Mutating a nanobody against a Sphingomonas DUF6894 protein

The target was a DUF6894 domain-containing protein from Sphingomonas: MQRYFFNVRDGASYLDAVGQEFASLADARAAAVRYAADVMRDETAALLSGEDWRVELVNEHGTIVFSIVVFTFAP

The starting nanobody, numbered sequentially rather than by an antibody scheme, was: QLQLVESGGGLVQAGGSMRLSCAASGTISSYDVGWHRQAPGKQRELVAKIYKGYITYDDSVKGRFTISRDNTKNTVYLQMNSLKVEDTAVYYCAAIRLLRPDEKYWGQGTQVTVSS

Here is the predicted structure of the unmutated complex.
Amino acid sequence: MQRYFFNVRDGASYLDAVGQEFASLADARAAAVRYAADVMRDETAALLSGEDWRVELVNEHGTIVFSIVVFTFAP
Amino acid sequence: QLQLVESGGGLVQAGGSMRLSCAASGTISSYDVGWHRQAPGKQRELVAKIYKGYITYDDSVKGRFTISRDNTKNTVYLQMNSLKVEDTAVYYCAAIRLLRPDEKYWGQGTQVTVSS
């Protein structure tokens, strides 16, 4: 089991001080994808404003090991 | 302007149980809602938080505390079992939007005192 942290960034940073344990990086990455999807569903107004944001998956050593970056724009 | 009101605190003997409530003035389904506590002379620390089905516990409370949410009542609960004297603190509810970080709201806090 290894601990991973889900940080959210949208011009500011929301750092995950506690994290969650996963049996593998693959499991942690899948969880990060599901988490980002839920955030996108809830934050329609922020997405329509065109501001980018991301979920960063960070390991116990402080290394970002996976990121999901979301942005939109209206031409 | 989301307002949060904590309730359910009080005096309890060690080993006992207590349930805290955080009632919100509006819809909280899209917020990351957390319980924090501050003991005398210590920094405020996260105890538990919930966002949809994503639940996080501090290691010191894991297995003893349970966070839950009732979106129809805009209320988040903290069920505290097997209470220890070390759990004595003021417990605060906080709600934050994961995007637009300047939208963070705190309650006034509720005192929990665990006596030996």

Every structure and binding outcome here was predicted by computation, and none was measured.

The first design carried Y51M. Binder Tyr51 touched target Tyr35 and Val39 and hydrogen-bonded to Asp42 and the Asp38 backbone. The variant was predicted to be a worse binder than its parent, the starting nanobody. No reliable pose emerged, though losing the ring plausibly cost packing.

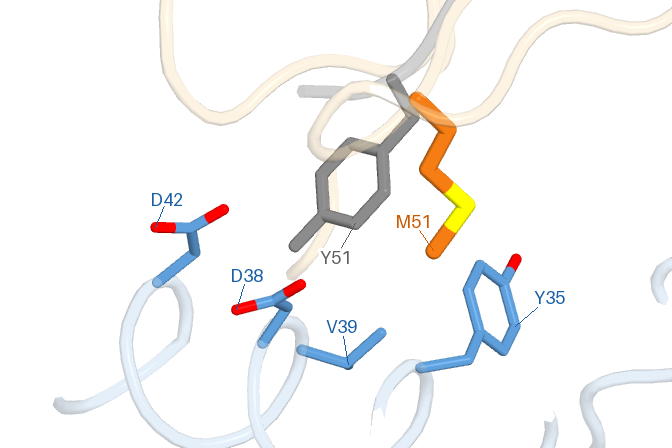
Y51M laid onto the parent's pose, with the old side chain gray, the new one orange, and target Tyr35, Asp38, Val39 and Asp42 blue. Here and below, any dashes link polar atoms that lie close in one sampled model; the text goes by what most predictions agree on, which may be fewer bonds.

The next design combined G53E and Y54F. Binder Gly53 had no steady contact, while Tyr54 hydrogen-bonded to target Asp38 and the Tyr35 backbone. Versus the parent, this variant was modelled as the stronger binder, and it became the new parent. Glu53 formed a salt bridge with target Arg34, despite lying near Asp38, and Phe54 nestled against Phe6, Ala31, Arg34 and Tyr35. Charge pairing, nonpolar packing or both may have helped.

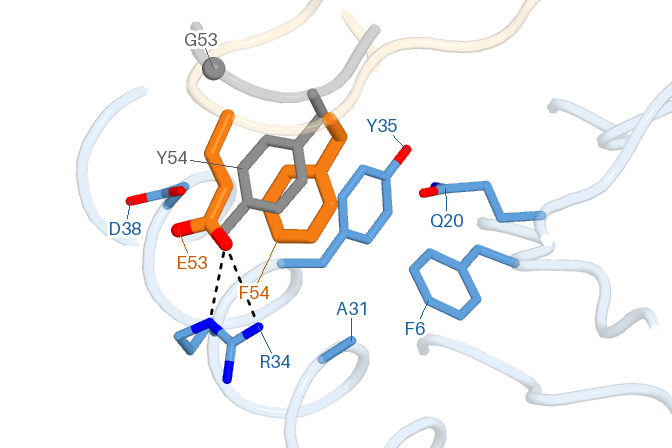
G53E and Y54F with target Phe6, Ala31, Arg34, Tyr35 and Asp38.

R97K replaced a binder arginine that paired with target Glu43 and hydrogen-bonded to the Asp42 backbone. The variant was computed to be about equally effective and was not kept. Lys97 only rested against Glu43, but new hydrogen bonds from the neighboring binder backbone to that glutamate may have compensated.

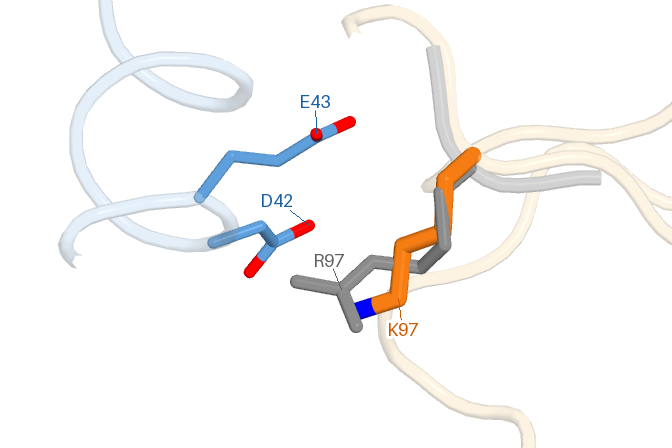
R97K with target Asp42 and Glu43.

S30D and D32Y changed binder Ser30, which touched target Asp42, and binder Asp32, which hydrogen-bonded to target Tyr14. For predicted binding, the pair was severely detrimental. The complex could not be modelled confidently, so charge repulsion at Asp42 and crowding at Tyr14 remained guesses.

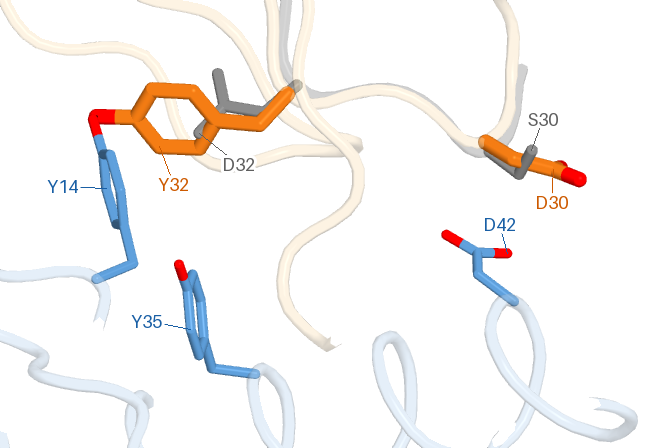
S30D and D32Y with target Tyr14, Tyr35 and Asp42.

Y51F and K52H altered binder Tyr51 and Lys52, which held target Asp42 by a hydrogen bond and a salt bridge, respectively. Relative to the parent, predicted binding deteriorated. Phe51 kept the ring contacts without the hydrogen bonds, and His52 offered a hydrogen bond in place of the salt bridge. Together they probably loosened the hold on Asp42.

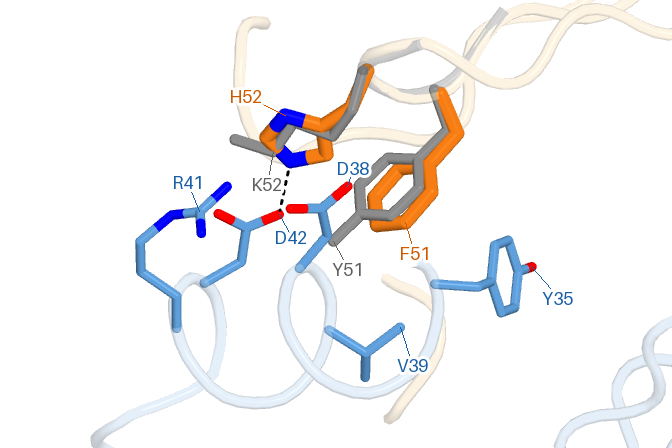
Y51F and K52H with target Tyr35, Asp38, Val39 and Asp42.

I55Y came with L99H. Binder Ile55 grazed target Gln20, whereas Leu99 sat among target Asp10, Val39, Glu43, Ala46 and Trp53. This variant was predicted to be a far worse binder than the parent. It had no dependable pose; polar histidine may have suited leucine's partly nonpolar site poorly, but neither mutation was tested alone.

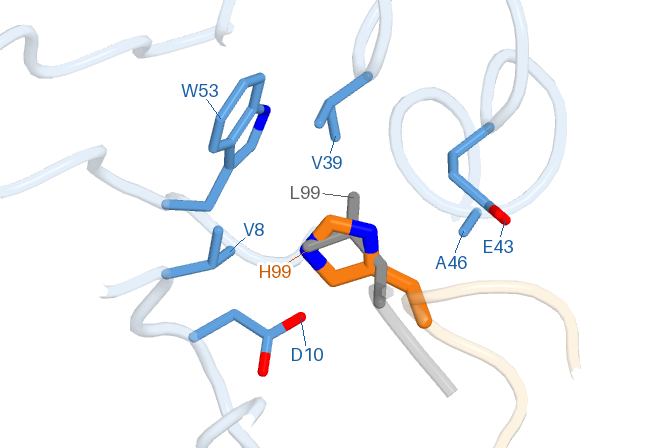
L99H with target Asp10, Val39, Glu43, Ala46 and Trp53.

P101L replaced a proline in the binder's CDR3 loop that brushed target Ala12. Versus the parent, the variant was expected to bind about equally well, and it was set aside. Leu101 reached target Ser13 and Tyr14, apparently adding little.

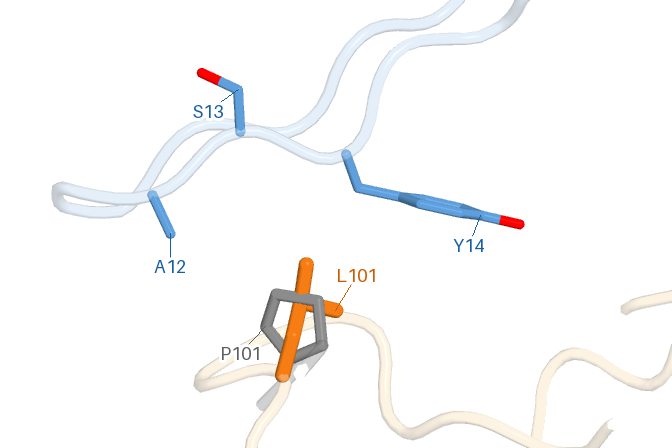
P101L with target Ala12, Ser13 and Tyr14.

K52Y and Y57V changed binder Lys52, which lay against target Asp38 and paired with Asp42, and binder Tyr57, which skimmed target Val18. The variant was computed to be a much weaker binder. Its pose was uncertain, though a bulky, uncharged ring may have fitted badly beside the two aspartates.

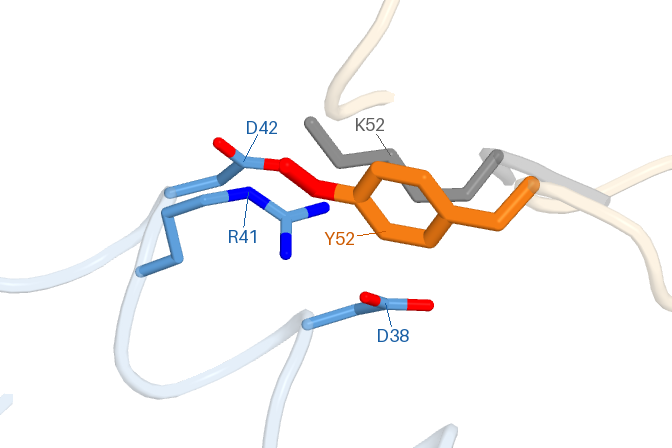
K52Y with target Asp38, Arg41 and Asp42.

F54W enlarged the binder ring lying against target Phe6, Ala31, Arg34 and Tyr35. For predicted binding, the mutation was neutral, and Phe54 stayed. Tryptophan kept those contacts and hydrogen-bonded to target Asp38, suggesting that the site had spare room but little reward for filling it.

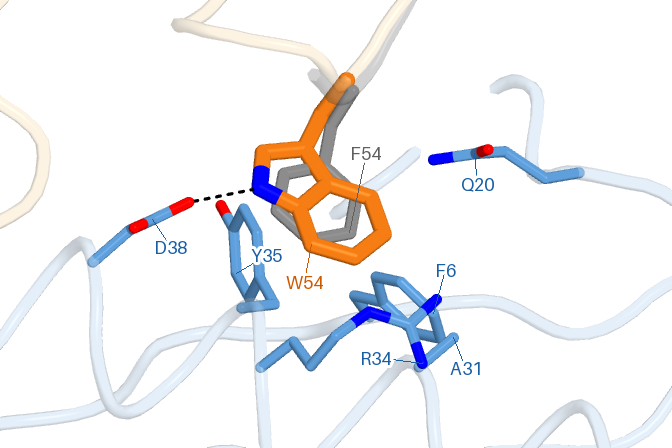
F54W with target Phe6, Ala31, Arg34, Tyr35 and Asp38.

K52H was next paired with P98's forerunner being swapped for proline, L98P. Binder Lys52 formed a salt bridge with target Asp42, and Leu98 touched target Tyr14 and Tyr35. Predicted binding improved greatly, making this the new parent. His52 hydrogen-bonded to Asp42, Pro98 met target Tyr14 and Val39, and binder Arg100 gained salt bridges to target Asp10 and Glu51. Proline restricts the backbone and may have shaped CDR3 favorably, although its effect was not isolated.

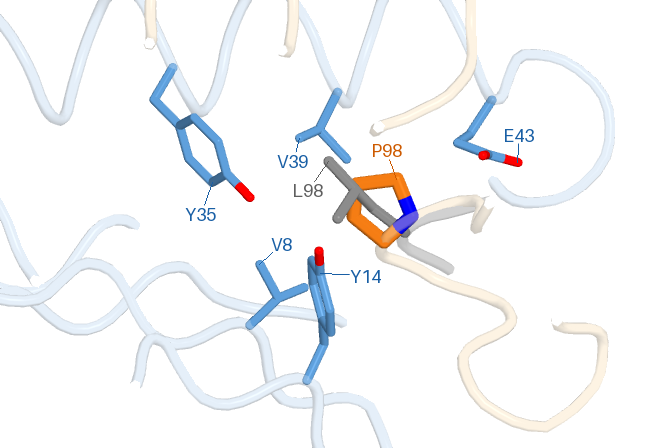
L98P with target Val8, Tyr14, Tyr35 and Val39.

P101L was tried on this parent, where binder Pro101 lay against target Ala12, Ser13 and Tyr14. The variant was modelled as a worse binder. Leu101 touched only Tyr14, and binder Arg100 lost both salt bridges. A formerly neutral mutation had become costly, perhaps because the loop now sat differently.

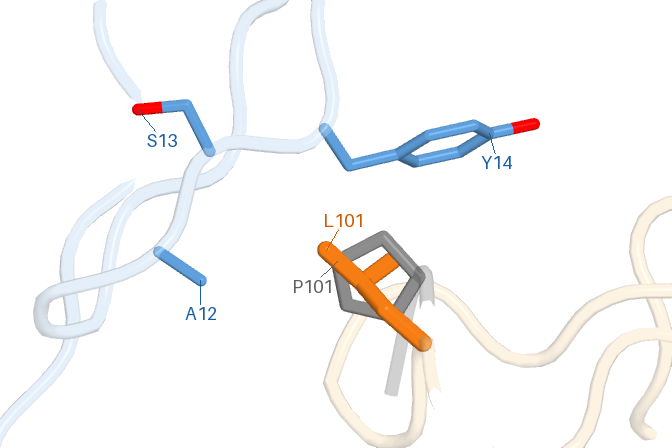
P101L with target Ala12, Ser13 and Tyr14.

Y51F alone removed the binder hydroxyl that hydrogen-bonded to target Asp42 and the Asp38 and Val39 backbones. Versus the parent, the variant was predicted to be an equally good binder, and Tyr51 was retained. Phe51 still pressed against target Tyr35, Asp38 and Val39, so the ring seemed to matter more here than the hydroxyl.

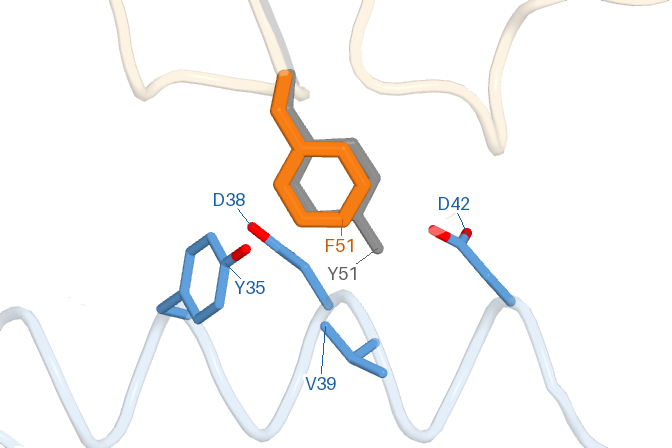
Y51F with target Tyr35, Asp38, Val39 and Asp42.

T56G removed a binder side chain that rested on target Val18. The variant was computed to be a stronger binder and became the parent. Gly56 made little contact itself, but binder Leu46 and Lys49 reached Val18, and the Ile55 backbone hydrogen-bonded to target Gln20. Glycine probably let this face settle closer, outweighing the loss of salt bridges from binder Arg97 to target Glu43 and from Arg100 to Asp10.

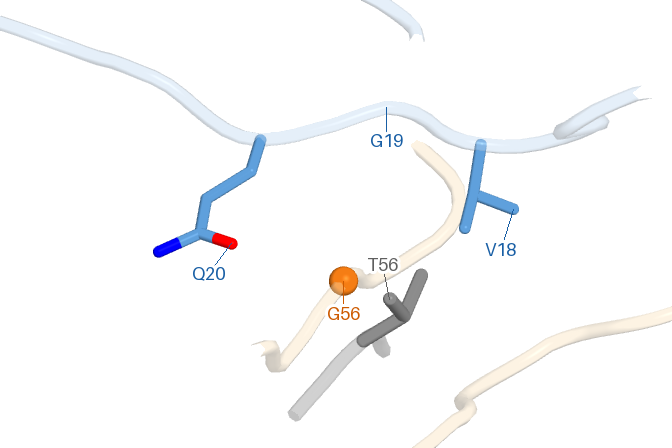
T56G with target Val18, Gly19 and Gln20.

Y51R and L99Y replaced the binder ring beside target Tyr35 and Val39 and the leucine beside target Ala46 and Trp53. For predicted binding, the pair was strongly detrimental. Yet Arg51 formed salt bridges with target Asp38 and Asp42, and Tyr99 hydrogen-bonded to the Ala46 backbone. These contacts did not explain the drop; burying polar groups may have cost more than it returned.

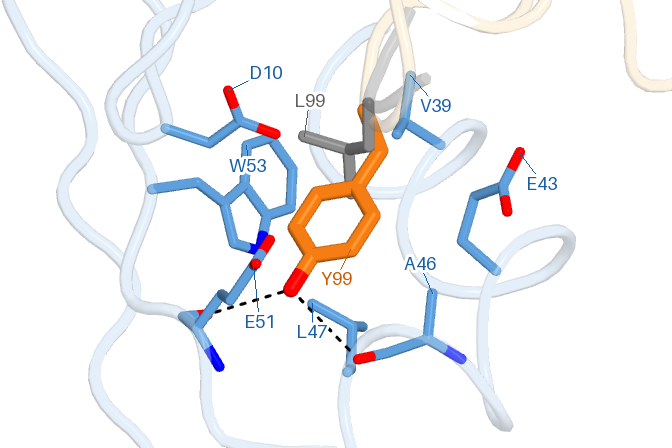
L99Y with target Asp10, Glu43, Ala46, Leu47 and Trp53.

E53G and G56S changed binder Glu53, the partner of target Arg34, and Gly56, which lightly touched target Val18 and Gly19. Relative to the parent, modelled binding deteriorated. Ser56 hydrogen-bonded to the Gly19 backbone, but the Arg34 salt bridge vanished and binder Lys49 left Val18. Either loss could have contributed.

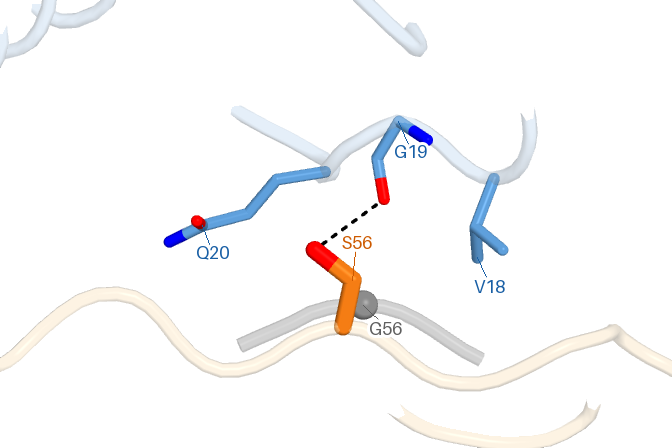
G56S with target Val18, Gly19 and Gln20.

Y51L and H52K replaced binder Tyr51 and His52, both of which touched target Asp38 and hydrogen-bonded to Asp42. The variant was predicted to bind the target worse than the parent did. Leu51 reached only target Tyr35, while Lys52 paired with Asp42 but approached positively charged Arg41. Reduced packing and repulsion were both plausible causes.

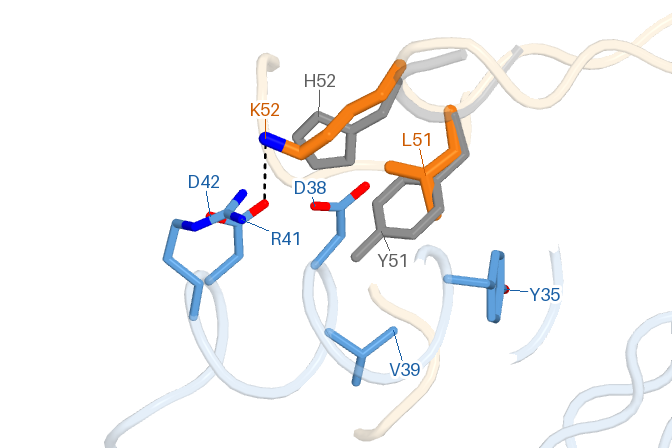
Y51L and H52K with target Tyr35, Asp38, Arg41 and Asp42.

F54L exchanged the binder ring contacting target Phe6, Ala31, Arg34 and Tyr35 for a smaller side chain. Versus the parent, the variant was expected to be about as good a binder, and it was not adopted. Leu54 kept Phe6 and Tyr35, suggesting that nonpolar contact with those rings sufficed.

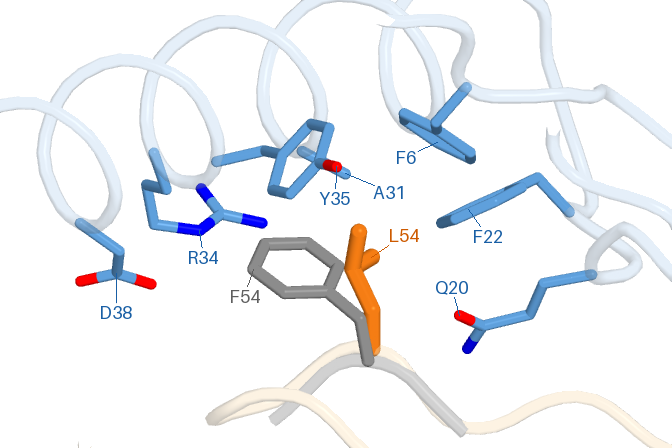
F54L with target Phe6, Ala31, Arg34 and Tyr35.

Y51F was combined with I55P. Binder Tyr51 hydrogen-bonded around target Asp42, and the Ile55 backbone bonded to target Gln20. For predicted binding, the pair was neutral, and the parent stayed. Phe51 preserved the ring packing while Pro55 only skimmed target Gly19 and Gln20, so the lost bonds were apparently dispensable or offset by a restored salt bridge from binder Arg97 to target Glu43.

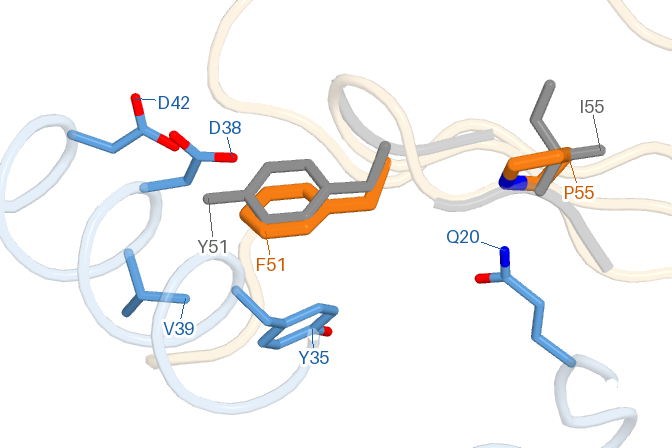
Y51F and I55P with target Gln20, Tyr35, Asp38, Val39 and Asp42.

The best design carried G53E, Y54F, K52H, L98P and T56G, and was predicted to bind far better than the start: QLQLVESGGGLVQAGGSMRLSCAASGTISSYDVGWHRQAPGKQRELVAKIYHEFIGYDDSVKGRFTISRDNTKNTVYLQMNSLKVEDTAVYYCAAIRPLRPDEKYWGQGTQVTVSS

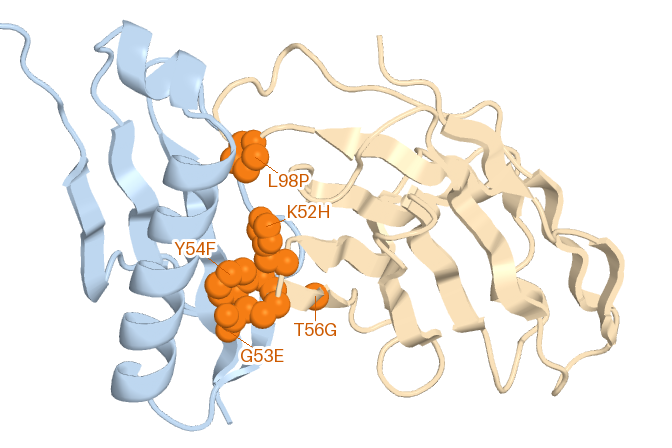
The final complex, with the target pale blue, the binder pale orange and side chains that differ from the start as orange spheres.

The predictions favored a binder whose CDR2 lay along the target helix bearing Arg34, Tyr35, Asp38 and Asp42. Binder position 51 did best with an aromatic ring, tyrosine or phenylalanine, and position 54 accepted nonpolar phenylalanine, tryptophan or leucine. Histidine at 52 and glutamate at 53, facing target Asp42 and Arg34, belonged to the favored combinations, though neither was tested alone. Glycine at 56, beside target Val18, helped by itself.

In CDR3, the predictions favored prolines at 98 and 101 near target Tyr14, with binder Leu99 against target Val39, Ala46 and Trp53. They disfavored nonaromatic residues at 51, and most strongly the paired mutations that put histidine or tyrosine at 99, tyrosine at 52, or aspartate at 30 with tyrosine at 32. Added hydrogen bonds and salt bridges did not reliably improve predicted binding, which seemed to depend at least as much on close fit.